The target is guanosine polyphosphate pyrophosphohydrolase from an unclassified Rickettsia.

Target sequence: MEDINDWQVKYENCKYADRLLSKLSELNQQVTIPVNINEITKGIYYAKKYHGSQMRQSGDPYYSHPIEVAYMVAEYAVLKIPKYYRTDMIITSLLHDTIEDTTLTENMIGRVFGKQIASQVKDLTRVKSYGKISAAEIIELLFQQKKKDVLFIKLFDRLHNMQTIGAKSPEKINKIRKETMECFLTLAAHLGIGNIEKEMIKLCAQIQKMVHH

Starting nanobody, numbered sequentially along the chain: AVQLQASGGGFVQPGGSLRLSCAASGFTFSSYIMGWFRQAPGKEREFVSAINGYGVSTYYADSVKGRFTISRDNSKNTVYLQMNSLRAEDTATYYCARAHFILSPERFRRGEVDVWGQGTQVTVSS

Co-folded model of the target and the binder:
Amino acid sequence: MEDINDWQVKYENCKYADRLLSKLSELNQQVTIPVNINEITKGIYYAKKYHGSQMRQSGDPYYSHPIEVAYMVAEYAVLKIPKYYRTDMIITSLLHDTIEDTTLTENMIGRVFGKQIASQVKDLTRVKSYGKISAAEIIELLFQQKKKDVLFIKLFDRLHNMQTIGAKSPEKINKIRKETMECFLTLAAHLGIGNIEKEMIKLCAQIQKMVHH
Amino acid sequence: AVQLQASGGGFVQPGGSLRLSCAASGFTFSSYIMGWFRQAPGKEREFVSAINGYGVSTYYADSVKGRFTISRDNSKNTVYLQMNSLRAEDTATYYCARAHFILSPERFRRGEVDVWGQGTQVTVSS
């Protein structure tokens, strides 16, 4: 909370953040309602702060994942579903793992970014008081609540995990493949993002070979 | 308009085989779980089988498991039911059905149907 007034002084640029912010500046020239670059930069700061020095097995910082998810959400929103090109969607993408994986809380997100973003991040959180819930359960719940915009984020979270799957255990790889085939292909088709659907099918075939070898 | 056209029914001896087809039009076929239901005279319409949009996940009623195979060809907008080892109790009108949004074929029940096809009659008798 101390960072609300001085995060700009503490912010450190990086190649992942630069790539996202440059893309958003470009996309903002193509749309009627541009996203707020300053608020998104604050979102990057919080994602980097709370994920900290955590590393992916690839050697990239863990926070590179939510930044790439935000990039894909922004790009595909402009391309396919322009009403999803919103500041809250980008910040939620940046923070989507923070409640689950860090000490950042829903209340803290609410105080910094507002209740809408805090609620969206909570919606994407699989950890509950009684344990972790399945991808299918989260997707069905969000669909019943008519939260297709949040589901759009979840689709790209899954896509990035598949694109970077080689860093995960064989057990995790098989779980991701089965969940994708059982849940996410149907979701992608329903959201009308046909090229992502095809990409996921291709990736499922590739990662199945990894499990069998 | 969304349409489902079932065909391939007929008369067959016990132990025989039939292949049902259901041609779909008016919607993005790969987006939907598709299934087959059947209704014997004097009985309620019952679930037979379902398949997800990409044909990877399937589910069967216990009474047909091992004998019936559901498949789909998304390039032809068609779902199939291969029925082998047919029995007298398989005699029914068979209906192709589209589910509203559900994620798994095992959740496809009569209450989840948002579009019904017209039926095709299957009669199994000696």
């Amino acid at each position: 909370m101390e960072d609300i007034n001085d995060w700009q002084v503490k912010y450190e640029n990086c190649k992942y953040a630069d790539r996202l912010l440059s893309k958003l500046s470009e996309l903002n020239q193509q749309v009627t309602i541009p996203v707020n670059i300053n608020e998104i930069t604050k979102g990057i700061y919080y994602a980097k702060k709370y994920h900290g020095s955590q590393m992916r097995q690839s050697g990239d910082p863990y926070y590179s994942h939510p930044i790439e998810v935000a990039y894909m959400v922004a790009e595909y929103a402009v391309l396919k579903i322009p009403k999803y090109y919103r500041t809250d969607m980008i910040i939620t993408s940046l923070l989507h793992d923070t409640i689950e994986d860090t000490t950042l809380t829903e209340n803290m997100i609410g105080r910094v970014f507002g209740k809408q973003i805090a609620s969206q991040v909570k919606d994407l959180t699989r950890v509950k008081s009684y344990g972790k819930i399945s991808a299918a359960e989260i997707i069905e719940l969000l669909f019943q609540q008519k939260k297709k915009d949040v589901l759009f984020i979840k689709l790209f979270d899954r896509l990035h995990n598949m694109q970077t799957i080689g860093a995960k255990s064989p057990e995790k790889i098989n779980k991701i493949r089965k969940e994708t085939m059982e849940c996410f292909l149907t979701l992608a088709a329903h959201l009308g993002i046909g090229n992502i659907e095809k990409e996921m099918i291709k990736l499922c075939a590739q990662i199945q070979k990894m499990v069998h070898h | 308009a969304v349409q489902l056209q079932a065909s391939g029914g007929g008369f067959v001896q016990p132990g025989g085989s039939l292949r049902l087809s259901c041609a779909a039009s008016g919607f993005t076929f790969s987006s939907y779980i598709m299934g087959w239901f059947r209704q014997a005279p004097g009985k309620e319409r019952e679930f037979v089988s379902a398949i997800n949009g990409y044909g990877v996940s399937t589910y069967y009623a216990d009474s047909v498991k091992g004998r019936f195979t559901i498949s789909r060809d998304n390039s032809k907008n068609t779902v199939y039911l291969q029925m082998n080892s047919l029995r007298a109790e398989d005699t029914a009108t068979y209906y192709c059905a589209r589910a509203h949004f559900i994620l798994s074929p095992e959740r496809f029940r009569r209450g989840e149907v948002d579009v019904w096809g017209q039926g095709t009659q299957v009669t199994v008798s000696s």

All structures and outcomes here are computed predictions, with nothing measured in a lab.

## Variant 1: position 104

The first mutation takes the binder's serine 104 to leucine, in CDR3, where the serine has no lasting contact with the target. The variant comes out ahead in the prediction and becomes the parent. Leu104 rests against target Ala136 and Glu137, with a backbone hydrogen bond to Glu140, while binder Ser57 gains a hydrogen bond to target Glu182. Leucine probably covers helix surface that serine cannot reach.

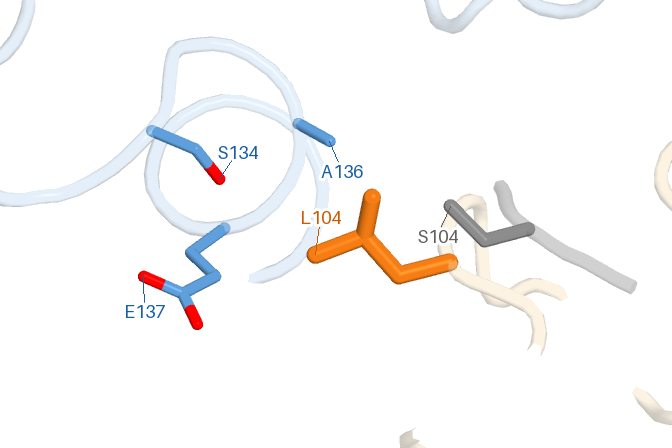
Serine 104 (gray) to leucine (orange), beside target Ser134, Ala136 and Glu137 (blue). Throughout, dashed lines are the polar contacts of just the one model drawn; the discussion ignores those that don't recur across predictions.

## Variant 2: positions 32 and 103

Tyrosine 32 to tryptophan, in CDR1, is paired with leucine 103 to histidine. The tyrosine touches target His190, and the leucine nestles among target Ala136, Ile139, Glu140, Cys183 and Thr186. The pair is predicted to impair binding severely. No reliable bound structure emerges. A polar ring may suit the leucine's largely nonpolar site poorly, though tryptophan's bulk could also be responsible.

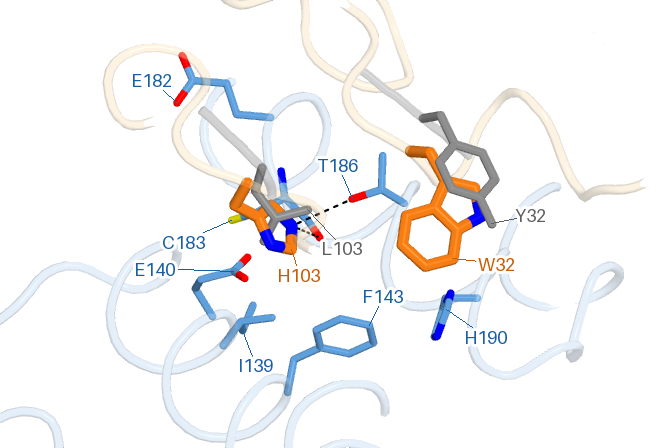
Leucine 103 to histidine and tyrosine 32 to tryptophan, with target Ile139, Cys183 and His190.

## Variant 3: positions 31 and 107

Serine 31 to histidine and arginine 107 to tyrosine replace, respectively, a residue touching target His190 and one salt-bridged to target Glu140. A weaker binder is expected. His31 meets target Ala189 and hydrogen-bonds to Glu197, Tyr107 merely leans on target Glu140, and binder Tyr32 leaves target His190. Losing either the charge pair or the His190 contacts could explain the decline.

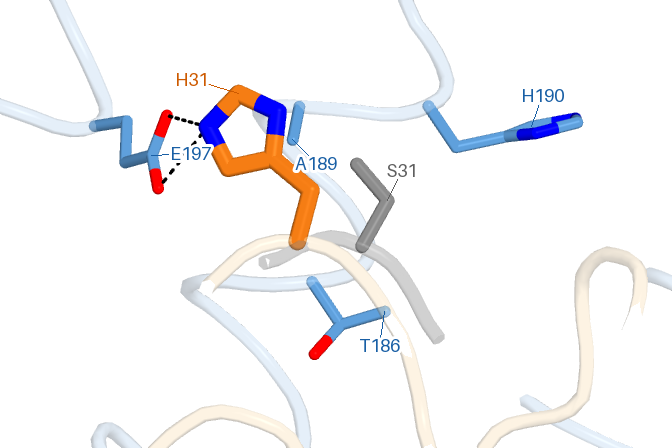
Serine 31 to histidine, near target Ala189, His190 and Glu197.

## Variant 4: position 101

Phenylalanine 101 to valine removes a CDR3 ring that lies against target Ile139, Glu140, Phe143 and His190. Predicted binding is essentially unchanged, and the parent stays. Val101 touches only target Glu140, but binder His100 and Ile102 gain hydrogen bonds to target Gln144 and Glu140, respectively. These may offset the missing ring and the lost CDR2 contacts with target Met181 and Glu182.

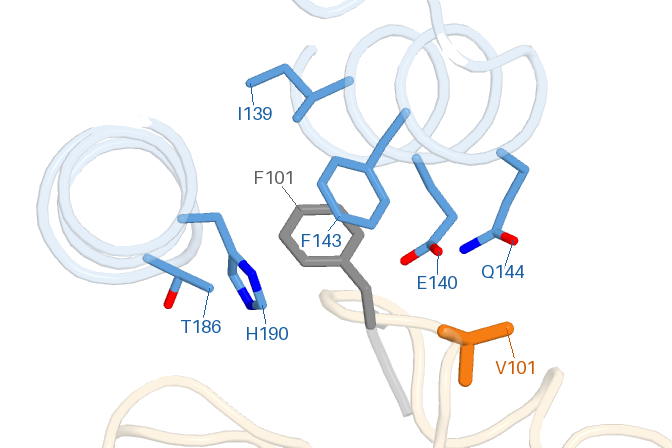
Phenylalanine 101 to valine, among target Glu140, Phe143, Gln144 and His190.

## Variant 5: positions 31 and 110

Serine 31 to leucine comes with arginine 110 to asparagine. The serine sits against target His190 and bonds to it through the backbone, while the arginine has no regular target partner. This variant falls behind in the prediction. Leu31 keeps those contacts and adds target Ala189, Asn110 stays unengaged, and binder Ser57 loses its bond to target Glu182. The contacts offer no clear explanation.

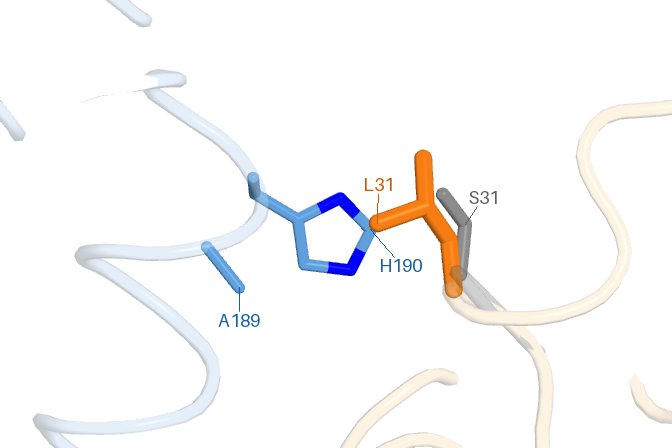
Serine 31 to leucine near target Ala189 and His190, with the old binder overlaid on the new pose.

## Variant 6: positions 31 and 100

Serine 31 to alanine, beside target His190, accompanies histidine 100 to threonine, at a CDR3 position without persistent target contact. Together they are predicted to improve binding, and both enter the parent. Ala31 preserves the serine's contacts, and Thr100 adds none. An effect on loop shape is possible, but the contacts neither explain the gain nor assign it to one mutation.

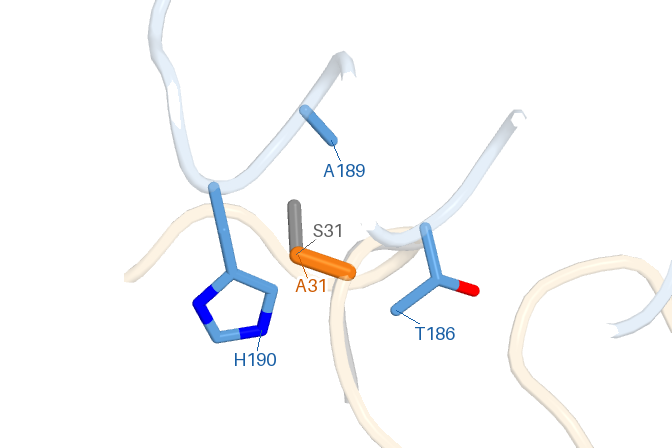
Serine 31 to alanine, beside target Thr186, Ala189 and His190.

## Variant 7: positions 102 and 104

The mutations are isoleucine 102 to threonine and leucine 104 to tryptophan. In the parent, Ile102 grazes target Glu140 and Leu104 lies on target Ala136. The variant is expected to be a much weaker binder. It cannot be placed on the target with confidence. Tryptophan may crowd the helix, or threonine may remove nonpolar support from the loop.

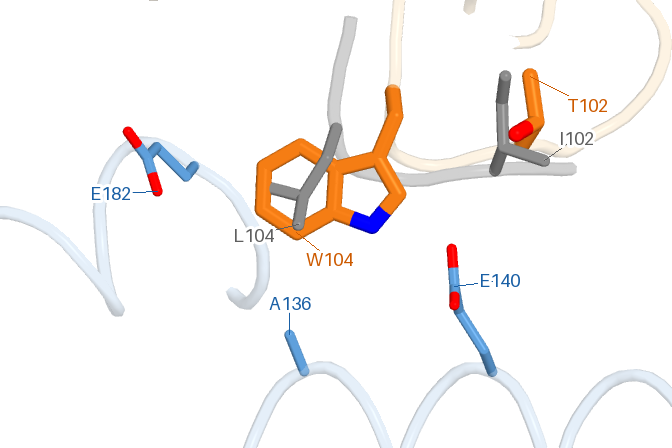
Leucine 104 to tryptophan and isoleucine 102 to threonine, with target Ala136, Glu140 and Glu182.

## Variant 8: positions 31 and 32

Alanine 31 to leucine and tyrosine 32 to phenylalanine alter two residues that touch target His190. The prediction puts this variant far behind. Leu31 holds that contact and reaches target Ala189, but Phe32 disengages and binder Tyr54 stops packing against target Glu197. The missing hydroxyl or the larger neighbor may displace the ring at 32.

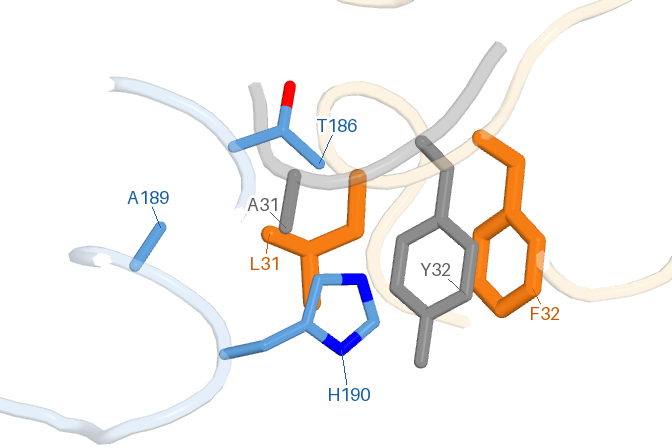
Alanine 31 to leucine and tyrosine 32 to phenylalanine, near target Ala189 and His190.

## Variant 9: positions 31 and 104

Alanine 31 to arginine and leucine 104 to isoleucine change residues resting on target His190 and Ala136, respectively. Much weaker binding is predicted. With no trustworthy complex to inspect, the cause is uncertain: arginine may be too long, or isoleucine's branch near the backbone may distort CDR3.

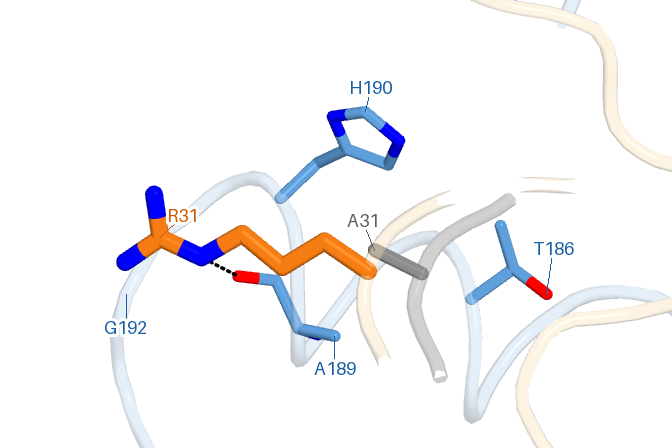
Alanine 31 to arginine, near target Ala189, His190 and Gly192.

## Variant 10: positions 30 and 101

Serine 30 to asparagine joins phenylalanine 101 to histidine. The serine only brushes target Thr186 and Glu197, whereas the phenylalanine covers the patch around target Phe143. The result comes out behind in the prediction. Asn30 hydrogen-bonds to target Glu197, His101 turns to target Lys146, and binder Leu103 loses target Ala136 and Ile139. New hydrogen bonds, including some from CDR2, apparently fail to repay the lost nonpolar packing.

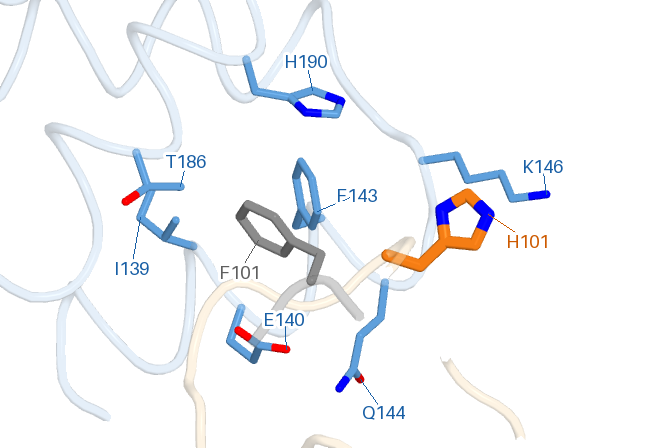
Phenylalanine 101 to histidine, with target Ile139, Phe143 and Lys146.

## Variant 11: positions 31 and 101

Alanine 31 to glycine removes a methyl group beside target His190, and phenylalanine 101 to leucine replaces the ring on target Ile139, Glu140, Phe143 and His190. The combination is predicted to impair binding greatly. Gly31 retains just the backbone bond, Leu101 reaches only target Phe143 and His190, and binder Leu103 loses target Ala136. Thinner packing and a more flexible CDR1 may outweigh new contacts from binder Thr28 and Ser30.

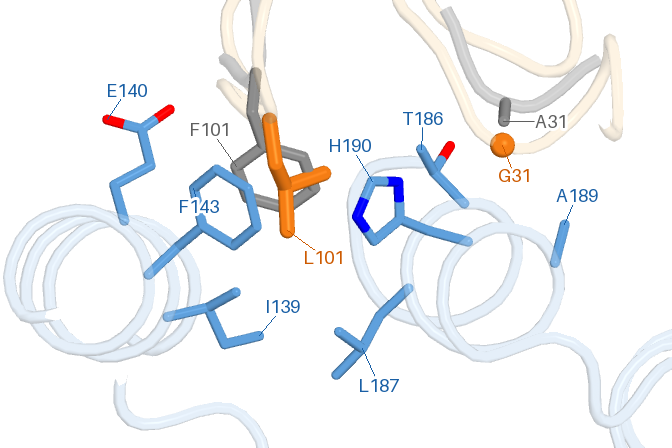
Phenylalanine 101 to leucine and alanine 31 to glycine, with target Ile139, Phe143 and His190.

## Variant 12: positions 54 and 101

Tyrosine 54 to arginine, in CDR2, is combined with phenylalanine 101 to valine. The tyrosine lies against target Leu185 and hydrogen-bonds to Glu197, and the phenylalanine occupies the target's Phe143 patch. This variant is expected to be a stronger binder and takes over as parent.

The nanobody shifts, setting Arg54 against target Met181 and Glu182, and Val101 against target Glu140. Binder Ile102 now covers target Phe143, and Thr100 and Ile102 make backbone hydrogen bonds to target Gln144 and Glu140, respectively. Arginine may suit the acidic surroundings, although no salt bridge appears. Valine alone is neutral in an earlier parent, so the gain may come from arginine or from the pairing.

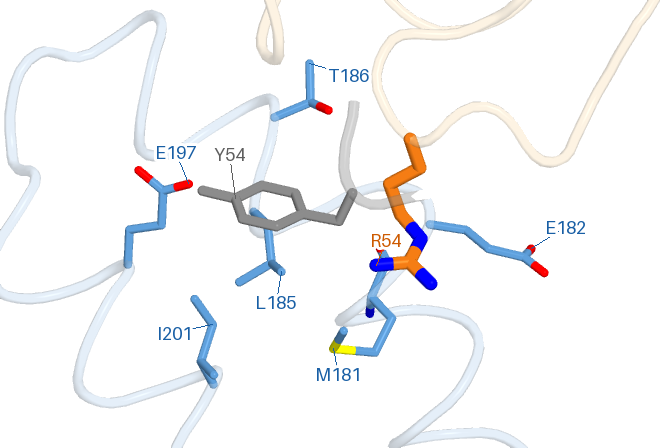
Tyrosine 54 to arginine, with target Met181, Glu182, Leu185 and Glu197.

## Variant 13: positions 103 and 104

Leucine 103 to isoleucine comes with leucine 104 to serine. Leu103 sits among target Ala136, Ile139, Cys183 and Thr186, and Leu104 now lies along target Glu137 and Glu140. The variant lands far behind in the prediction. Ile103 keeps the same partners, but Ser104 scarcely reaches target Glu140 and loses the backbone bond. Together with variant 1, this points toward serine, without clearing isoleucine.

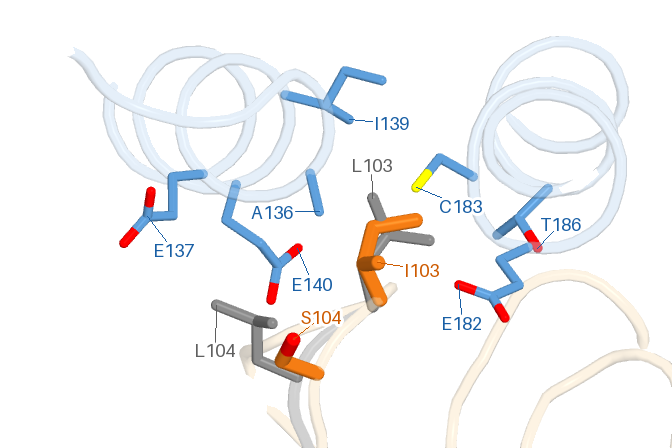
Leucine 103 to isoleucine and leucine 104 to serine, with target Ala136, Glu137, Glu140 and Cys183.

## Variant 14: positions 31 and 102

Alanine 31 to leucine is paired with isoleucine 102 to arginine. The alanine's backbone bonds to target His190, and the isoleucine fits against target Phe143, Thr186 and His190. A far weaker binder is expected. No dependable binding arrangement is found. Burying a charge beside those rings is plausibly costly, though Leu31 also appears in other unfavorable variants.

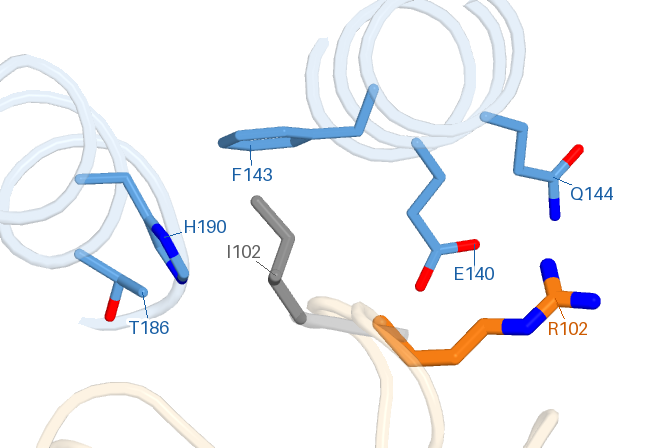
Isoleucine 102 to arginine, among target Phe143, Thr186 and His190.

## Variant 15: position 113

Valine 113 to alanine trims a CDR3 residue with no sustained target contact. The mutation is predicted to impair binding. Ala113 also stays clear of the target, yet binder Arg54 trades target Met181 for Leu185, and binder Ala31 settles against target Ala189 and His190. Valine may support the loop from within, since direct contacts do not explain the loss.

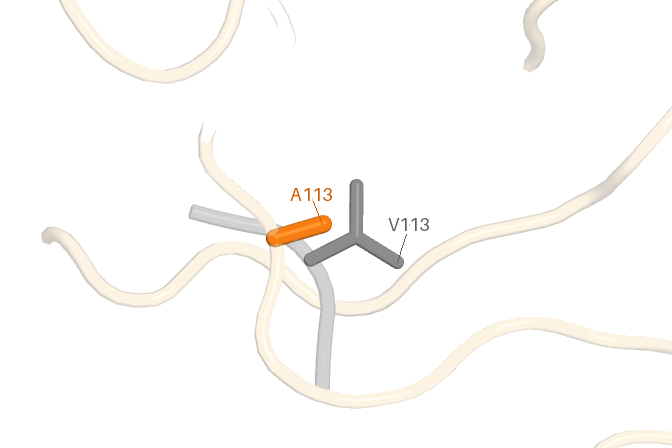
Valine 113 to alanine, with no target residue close enough to show.

## The final design and what the target favors

Variant 12 is the best overall, far ahead of the start in the prediction. It carries serine 31 to alanine, tyrosine 54 to arginine, histidine 100 to threonine, phenylalanine 101 to valine and serine 104 to leucine.

Final sequence: AVQLQASGGGFVQPGGSLRLSCAASGFTFSAYIMGWFRQAPGKEREFVSAINGRGVSTYYADSVKGRFTISRDNSKNTVYLQMNSLRAEDTATYYCARATVILLPERFRRGEVDVWGQGTQVTVSS

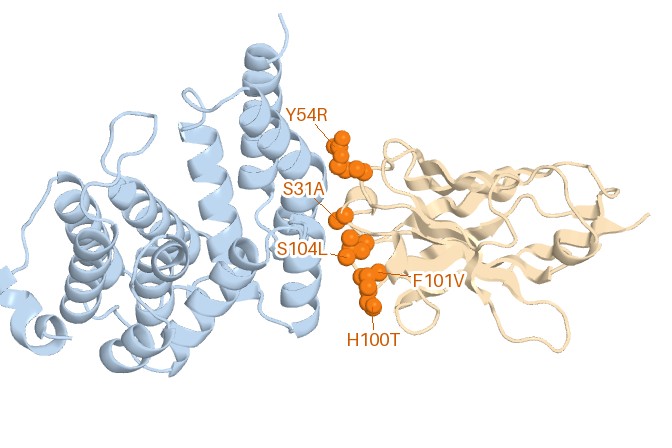
The final complex, with the target pale blue, the binder pale orange and side chains changed from the start as orange spheres.

The predictions favor a nonpolar CDR3 stretch laid against the target's helices: Ile102 on target Phe143, Thr186 and His190, Leu103 among target Ala136, Ile139 and Cys183, and Leu104 along target Glu137 and Glu140. The loop's backbone supplies hydrogen bonds to target Glu140 and Gln144. On the flanks, they favor a small Ala31 and Tyr32 at target His190, and Arg54, paired with Val101, near target Met181 and Glu182. Only Leu104 has its benefit isolated.

They disfavor polar or charged residues at binder positions 102 to 104, tryptophan or isoleucine at 104, bulky residues or glycine at 31, replacing Tyr32 or Arg107, and shortening Val113. Most of these cautions rest on paired mutations, so the individual culprits remain uncertain.